# Fitting a nanobody to a DUF1902 protein

The surface covered by this nanobody comprised a helix, a neighboring strand and a short loop of a DUF1902 domain-containing protein from Burkholderiales. It mixed aliphatic side chains with glutamates and exposed backbone groups.

Target sequence, possibly a single domain: MYRVGFPGWKLAAKLGVPVRLRVYIAQDLESNVYVAQSPDLEGLVLEGQTLEEIKNEALSCSKILLEIALNKSAPETQTDFIWHTVQQASA

Starting nanobody: QVQLQESGGGLVQAGGSLRLSCAASGSISSIRIDGWYRQAPGKEREFVAAITSGGGTLYADSVKGRFTISRDNAKNTVYLQMNSLKPEDTAVYYCAVYGHDGTLNKYWGQGTQVTVSS

Folding the sequences together gives this model.
């Protein structure tokens, strides 16, 4: 699979090469919401109230953002969820 | 069940600015991406900008650095600040909302005309 964000990934994806991306999920303890973001796919920054919600949101939104970035249907896509324990940032 | 109301379009000289607004009402799913698309005469509708539930943004290359999408969650309103406008930006601008629960539902506004004169 070709990693989203690596050089040439859009061309590979447009040719139908399966792609993969990372999604980091953390819980913001101050606001008590889940936050998801991807270092690989531009624009993928999400929040949700439950773990199930944020996972589903990440899967759906990654599809939408990939289709926008490619201006066509995305190829087979694997999403690697990475759970991160986040402490509140001190001021 | 989402209703979208665009406003802020009009006639402006090249180099000028406009701010488009899209007020959403009704029930929106737990998944939400707000976006702007545009369609010029004789062309296909094209993507302009999007903003996600967590504030992530994405722009078409043709508008990067000139357009800014933002959202006011309290007013359930999405904005498109358009600076350094060019005649090529002339189009009907549509706001769109993507939901949701694993099925991609897209809702469109009626569109607002933006005309940029030279």
């Amino acid at each position: 699979m070709y990693r989203v964000g690596f050089p040439g990934w859009k061309l590979a994806a447009k040719l139908g090469v399966p792609v993969r991306l990372r999604v980091y999920i953390a819980q913001d303890l101050e606001s008590n919401v889940y936050v998801a973001q991807s270092p690989d796919l531009e624009g993928l920054v999400l929040e949700g109230q439950t773990l199930e919600e944020i996972k589903n949101e990440a899967l759906s939104c990654s599809k939408i953002l990939l289709e926008i970035a490619l201006n066509k249907s995305a190829p087979e896509t694997q999403t690697d969820f990475i759970w991160h324990t986040v402490q509140q940032a001190s001021a | 069940q989402v209703q979208l109301q665009e406003s802020g379009g009009g006639l402006v000289q090249a180099g000028g600015s406009l701010r488009l607004s899209c007020a959403a009402s009704g029930s929106i799913s737990s998944i939400r991406i707000d976006g702007w698309y545009r369609q010029a005469p004789g062309k296909e509708r094209e993507f302009v900008a999007a903003i996600t539930s967590g504030g992530g943004t994405l722009y078409a290359d043709s508008v990067k650095g000139r357009f800014t999408i933002s959202r006011d969650n309290a007013k359930n309103t999405v904005y498109l600040q358009m600076n350094s406008l060019k005649p090529e930006d002339t189009a009907v601008y549509y706001c769109a909302v993507y939901g949701h629960d694993g099925t991609l539902n897209k809702y469109w506004g009626q569109g607002t005309q933006v005309t940029v004169s030279s």

All structures and binding outcomes here came from computation, and none from experiment. Residues are numbered sequentially along each chain, without an antibody numbering scheme. Each variant was built on the best design so far, the template, and compared with it.

At the outset, the binder's CDR2 lay along the target strand at Val45 to Glu47. Its Ile31 and Ile33 in CDR1, Tyr98 in CDR3 and framework Phe47 rested against the target helix.

## 1. S53R+G54S

S53R+G54S was predicted to bind far more weakly than the template. In CDR2, Ser53 had hydrogen-bonded to the target's Glu57 and Glu47 backbone, while Gly54 had paired backbone to backbone with the target's Val45. The variant could not be placed reliably, so its contacts were unknown. Added bulk may have crowded the strand.

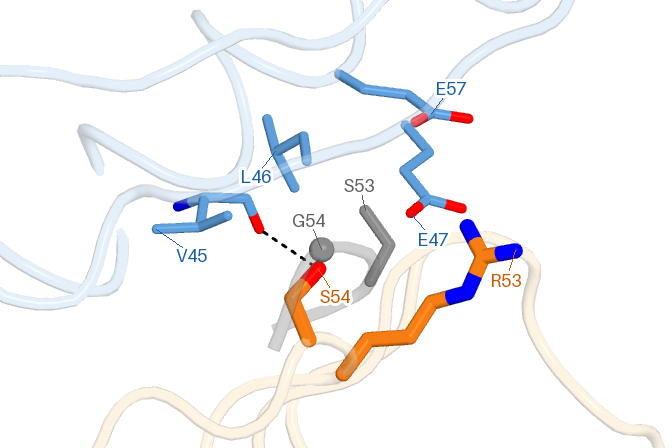
S53R+G54S beside target Val45, Leu46, Glu47 and Glu57, with old side chains gray, new ones orange and target residues blue. Each close-up shows one of several predicted models, with close polar atoms joined by dashes; the text follows the consensus of the predictions, so the two can differ.

## 2. Y98L+L104Y

What Y98L+L104Y did was sharply reduce predicted binding. In CDR3, Tyr98 had leaned on the target's Ile64, whereas Leu104 had made no lasting contact. No dependable binding arrangement emerged. Moving the aromatic ring evidently did not compensate for its removal, though either replacement could have been responsible.

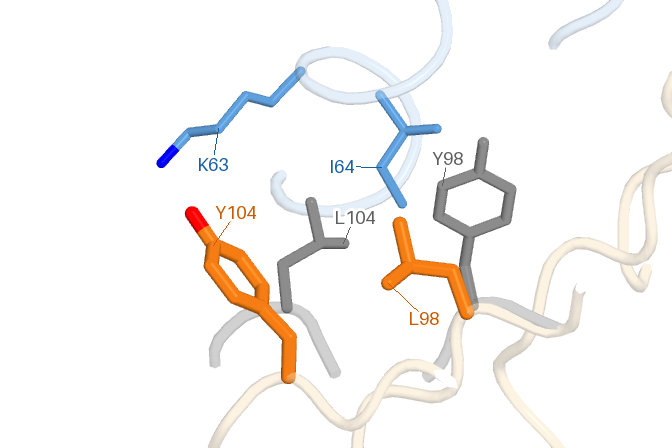
Y98L+L104Y, laid onto the template's pose, near target Lys63 and Ile64.

## 3. G99D+H100D

Next came G99D+H100D, which gave a tighter predicted binder. In CDR3, His100 had only grazed the target's Ser60, but Asp100 settled against it and formed a hydrogen bond. A short carboxylate is a good acceptor for a serine hydroxyl. Position 99 made no persistent contact before or after, although an indirect contribution remained possible. Both aspartates entered the template.

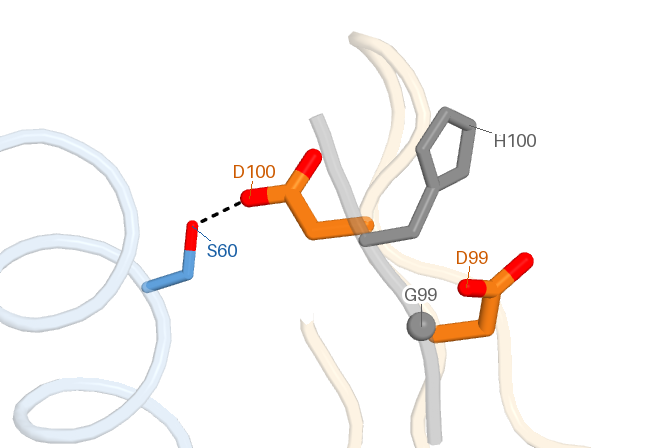
G99D+H100D with target Ser60.

## 4. I33V+G56N

For I33V+G56N, computed affinity was lower than the template's. The binder's Ile33 had touched the target's Cys61, Ile64 and Leu65, while the shorter valine reached only Ile64. In CDR2, Gly56 had skimmed the target's Gly43 and Val45. Asn56 instead met target Leu46 and hydrogen-bonded to Glu57 and the Glu47 backbone.

The binder shifted. Its Gly54 gained a backbone bond to target Glu57, but Thr52 and Gly54 lost their bonds to target Val45, and Leu58 left target Glu42. The new bonds apparently did not repay those losses.

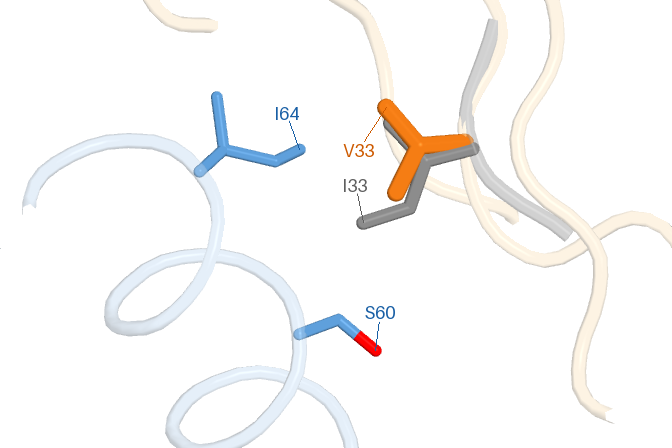
I33V near target Ser60 and Ile64, with the old binder laid onto the new pose.

## 5. T52I+L104W

The model suggested that T52I+L104W left affinity much lower. The hydrogen bond from Thr52 in CDR2 to the target's Val45 backbone gave way to isoleucine packing against Gly43 and Leu65. The binder's Leu104, by now touching target Ile64, became a tryptophan that also reached Ser60.

Elsewhere, the binder lost the bonds from Gly54 to Val45 and from Asp100 to Ser60, along with Ile33's contact with Cys61. Extra nonpolar surface seemed a poor substitute for well-placed hydrogen bonds.

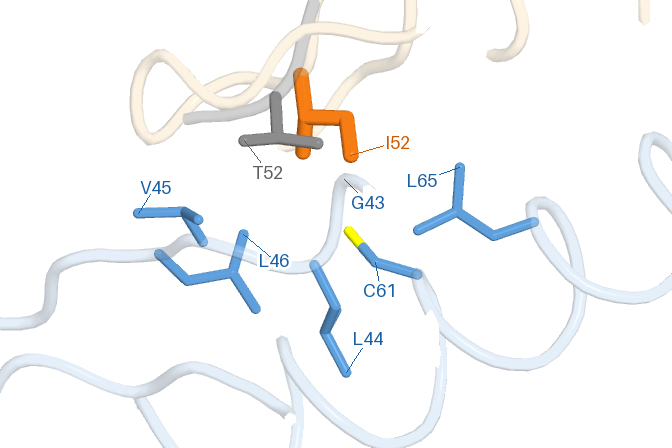
T52I among target Gly43 to Leu46, Cys61 and Leu65.

## 6. T52F+G54D

The prediction for T52F+G54D was much worse binding. Both original CDR2 residues had hydrogen-bonded to the target's Val45 backbone, and the variant found no convincing position. Phenylalanine lacks threonine's hydroxyl, and aspartate would bring negative charge near the target's Glu47. Either might have disfavored the approach to the strand.

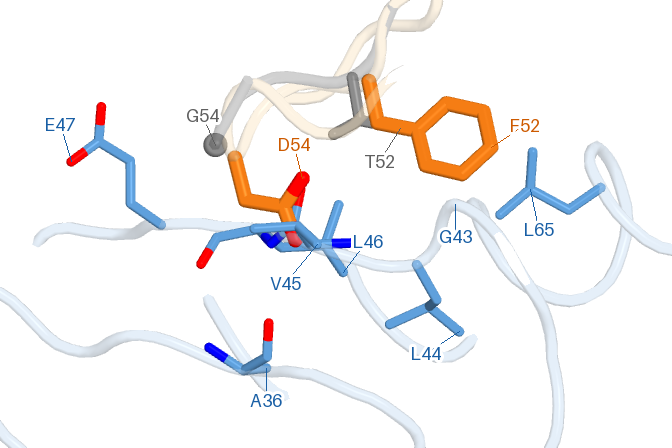
T52F+G54D, laid onto the template's pose, beside target Gly43 to Glu47 and Leu65.

## 7. I33M+G56L

I33M+G56L was expected to bind far more weakly than the template. The binder's Ile33 had nestled against target Cys61, Ile64 and Leu65, and Gly56 had just brushed the target's loop and strand. The new interface was too uncertain to read. Methionine preserved hydrophobicity, so the added bulk at 56 was a plausible, though unproven, cause.

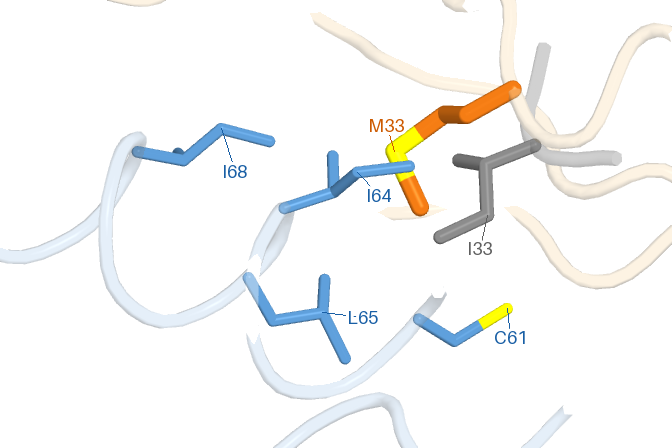
I33M with target Cys61, Ile64, Leu65 and Ile68.

## 8. G54L+L58T

G54L+L58T greatly reduced modelled binding. In CDR2, Gly54 had paired with the target's Val45 backbone, and Leu58 had lain against the target's Glu42. No trustworthy complex resulted. Leucine may have needed room that glycine did not, while threonine offered a shorter reach toward the target loop.

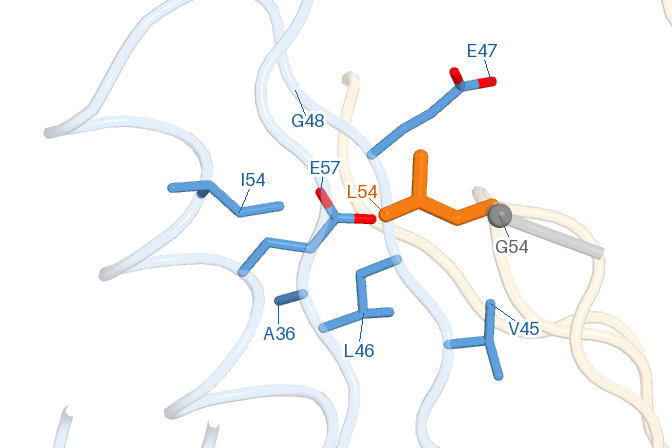
G54L, laid onto the template's pose, near target Val45 to Gly48, Ile54 and Glu57.

## 9. S53R+Y98W

With S53R+Y98W, the binder was predicted to hold the target more tightly. Like the tyrosine before it, Trp98 covered the target's Ile64 and Ile68, and its broader ring may have fitted them better. The binder's Ser53 had by now only skimmed the target strand and Glu57, and Arg53 made no consistent contact.

The binder's Thr52 gained packing against target Leu46, while Gly54 lost its bond to target Val45. Both replacements were kept. Arginine was thus acceptable at 53, which cast suspicion on G54S in the first variant.

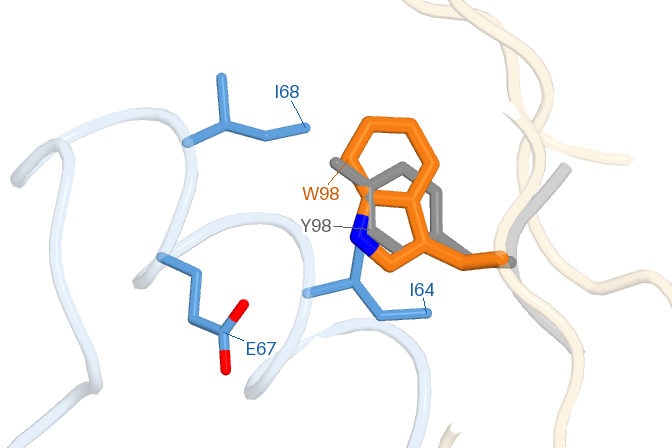
Y98W with target Ile64, Glu67 and Ile68.

## 10. G56T+L58I

Variant G56T+L58I had far lower predicted affinity. The binder's Gly56 had lightly touched target Gly43 and Val45, and Leu58 had rested on target Glu42. The variant's placement was unreliable. Both new residues branch next to the backbone, which could have restricted the shape of CDR2.

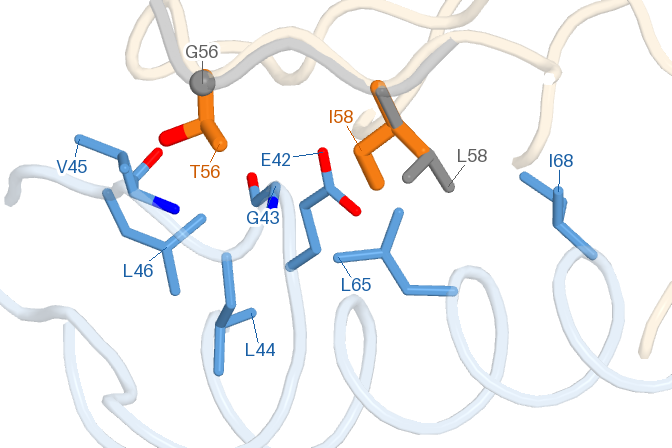
G56T+L58I, laid onto the template's pose, near target Glu42 to Leu46, Leu65 and Ile68.

## 11. I33V+D34M

The model suggested that I33V+D34M raised affinity. In CDR1, Val33 again kept the target's Ile64 while giving up Cys61 and Leu65. Neither Asp34 nor Met34 engaged the target steadily. However, the binder's Arg32 now lay against target Ser60 and Ile64, and Arg53 formed a salt bridge with target Glu57.

The benefit therefore seemed indirect, perhaps from a resettling of the loops. I33V had also appeared in a weaker variant, so it could not be credited alone. The pair joined the template.

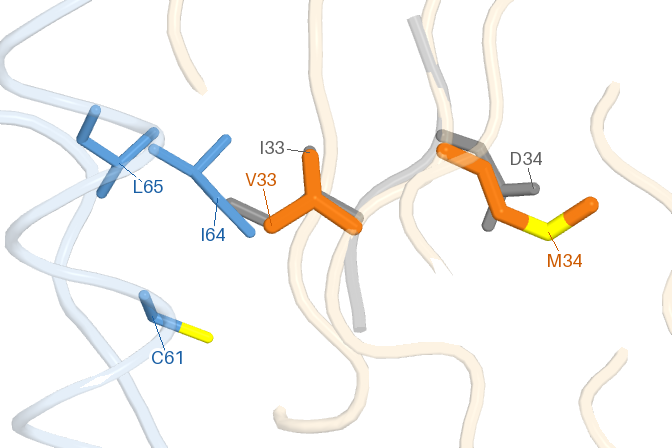
I33V+D34M with target Cys61, Ile64 and Leu65.

## 12. R53N+G54I

R53N+G54I was judged much worse in predicted binding. The binder's Arg53 salt bridge to target Glu57 disappeared, as the short, neutral asparagine only brushed Leu46 and Glu57. Ile54 pressed against the target's Val45 to Glu47, which Gly54 had merely skimmed, but the binder's Thr52 lost target Leu46. Filling this space apparently did not offset the lost charge pairing and packing.

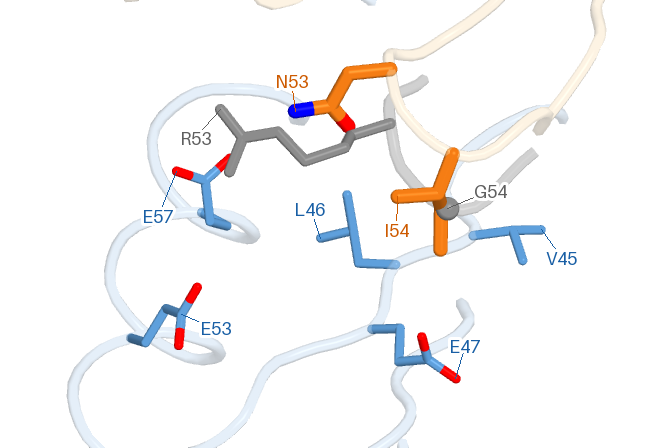
R53N+G54I with target Val45 to Glu47, Glu53 and Glu57.

## 13. G56V+W98Y

G56V+W98Y was computed to bind far more weakly. The binder's Val56 made firmer contact with target Gly43 than glycine had. Compared with tryptophan, Tyr98 kept the target's Ile64, lost Ile68 and hydrogen-bonded to Glu67.

The binder's Arg45, Leu104 and Lys106 gained contacts with target Asn71, Lys63 and Glu67, respectively. Meanwhile, its Thr52 lost target Val45 and Leu46, and Arg32 left target Ser60. Gains along the helix seemed unable to replace the hold on the strand.

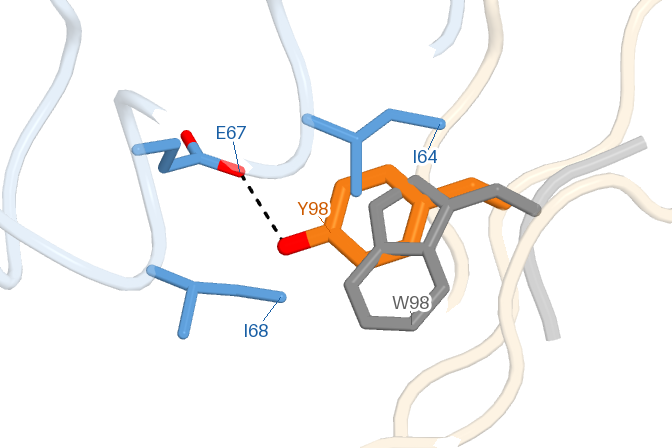
W98Y with target Ile64, Glu67 and Ile68.

## 14. T57R+W98L

The effect of T57R+W98L was a large drop in expected binding. In CDR2, Arg57 stayed as marginal as threonine had been, just grazing the target's Glu42 and Gly43. The binder's Leu98 retained target Ile64 and Ile68, and Leu104 gained target Glu67. These contacts did not explain the drop, although leucine offers less surface than tryptophan.

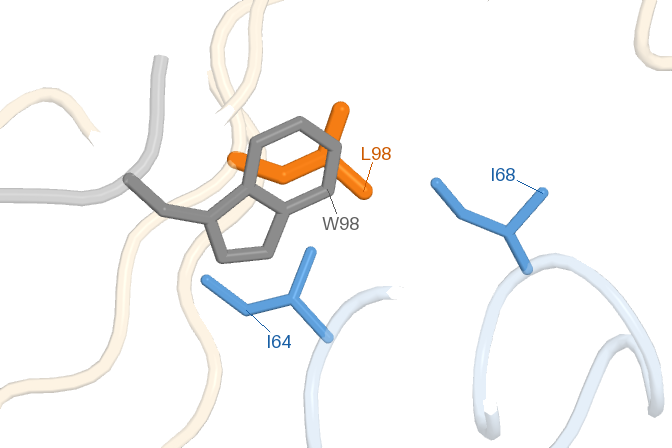
W98L with target Ile64 and Ile68.

## 15. V33M+W98H

V33M+W98H produced a looser predicted binder. The binder's Met33 extended beyond target Ile64 to Cys61 and Leu65. His98, smaller and more polar than tryptophan, kept target Ile64 but lost Ile68, and the binder's Arg32 slipped off target Ile64. Greater reach at 33 apparently did not make up for reduced coverage of the isoleucines.

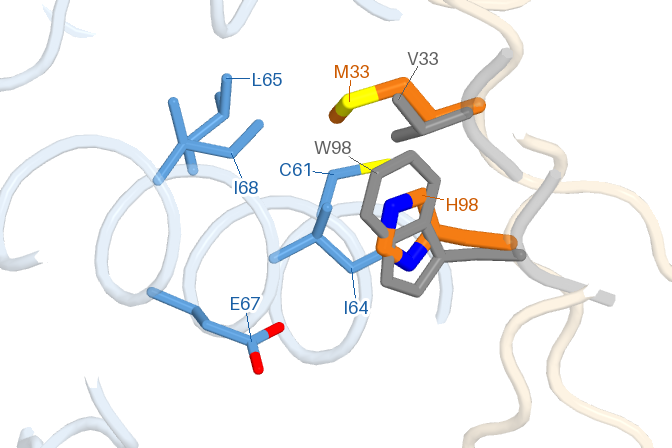
V33M+W98H with target Cys61, Ile64, Leu65, Glu67 and Ile68.

## 16. L58K+L104F

For L58K+L104F, predicted affinity was far below the template's. The binder's Lys58 kept leucine's contact with target Glu42, added a salt bridge to it and reached Ile68 and Ala69. Phe104 spread from the target's Ile64 onto Ser60 and Lys63. These apparently favorable contacts left the decline unexplained.

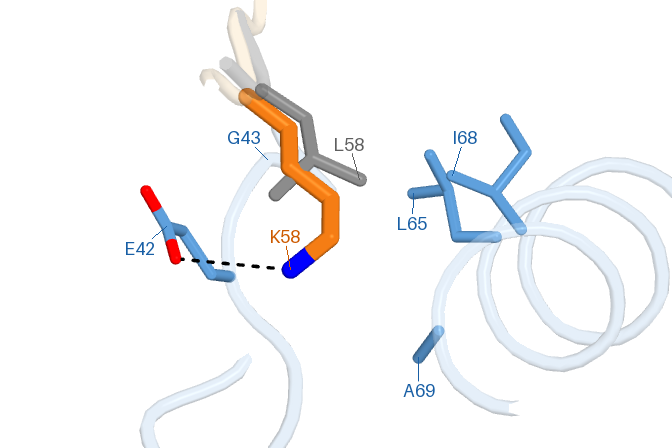
L58K with target Glu42, Gly43, Leu65, Ile68 and Ala69.

## The resulting design

The best design was variant 11, carrying I33V+D34M+S53R+Y98W+G99D+H100D. It was predicted to bind far better than the starting nanobody, and its interface was modelled with confidence.

Final sequence: QVQLQESGGGLVQAGGSLRLSCAASGSISSIRVMGWYRQAPGKEREFVAAITRGGGTLYADSVKGRFTISRDNAKNTVYLQMNSLKPEDTAVYYCAVWDDDGTLNKYWGQGTQVTVSS

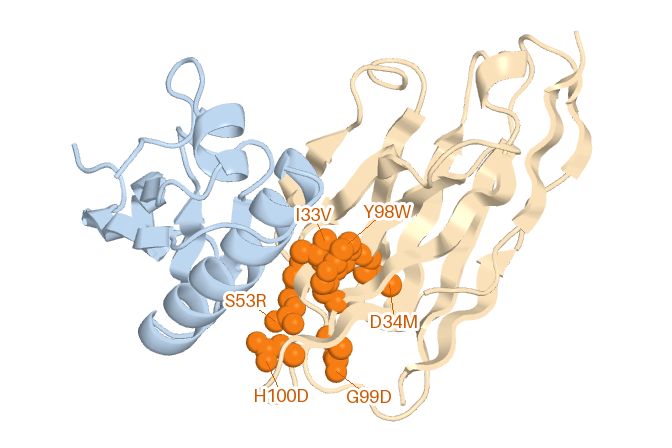
The final complex, with the target pale blue, the binder pale orange and side chains that differ from the start as orange spheres.

## What the target favored

The predictions favored hydrophobic cover over the target's Ile64 and Ile68. The binder's Trp98 spanned both, supported by Val33 and Leu104 at Ile64 and by Phe47 at Ile68. They also favored complementary polar partners nearby: binder Arg32 and Arg53 for target Glu57, Asp100 for target Ser60, and framework Lys64 for target Glu42, against which the binder's Leu58 also rested.

Along the strand, the preferred CDR2 was compact. Its Thr52 hydrogen-bonded to the target's Val45 backbone and touched Leu46, while positions 54 and 56 remained glycine.

The predictions argued against side chains at binder positions 54 and 56, hydrophobic replacements of Thr52, changes to Leu58, aromatics at 104 and residues smaller than tryptophan at 98. Because replacements always came in pairs, these cautions are inferences from recurring patterns. Added contacts alone were a poor guide, especially when they came at the expense of the hold on the strand.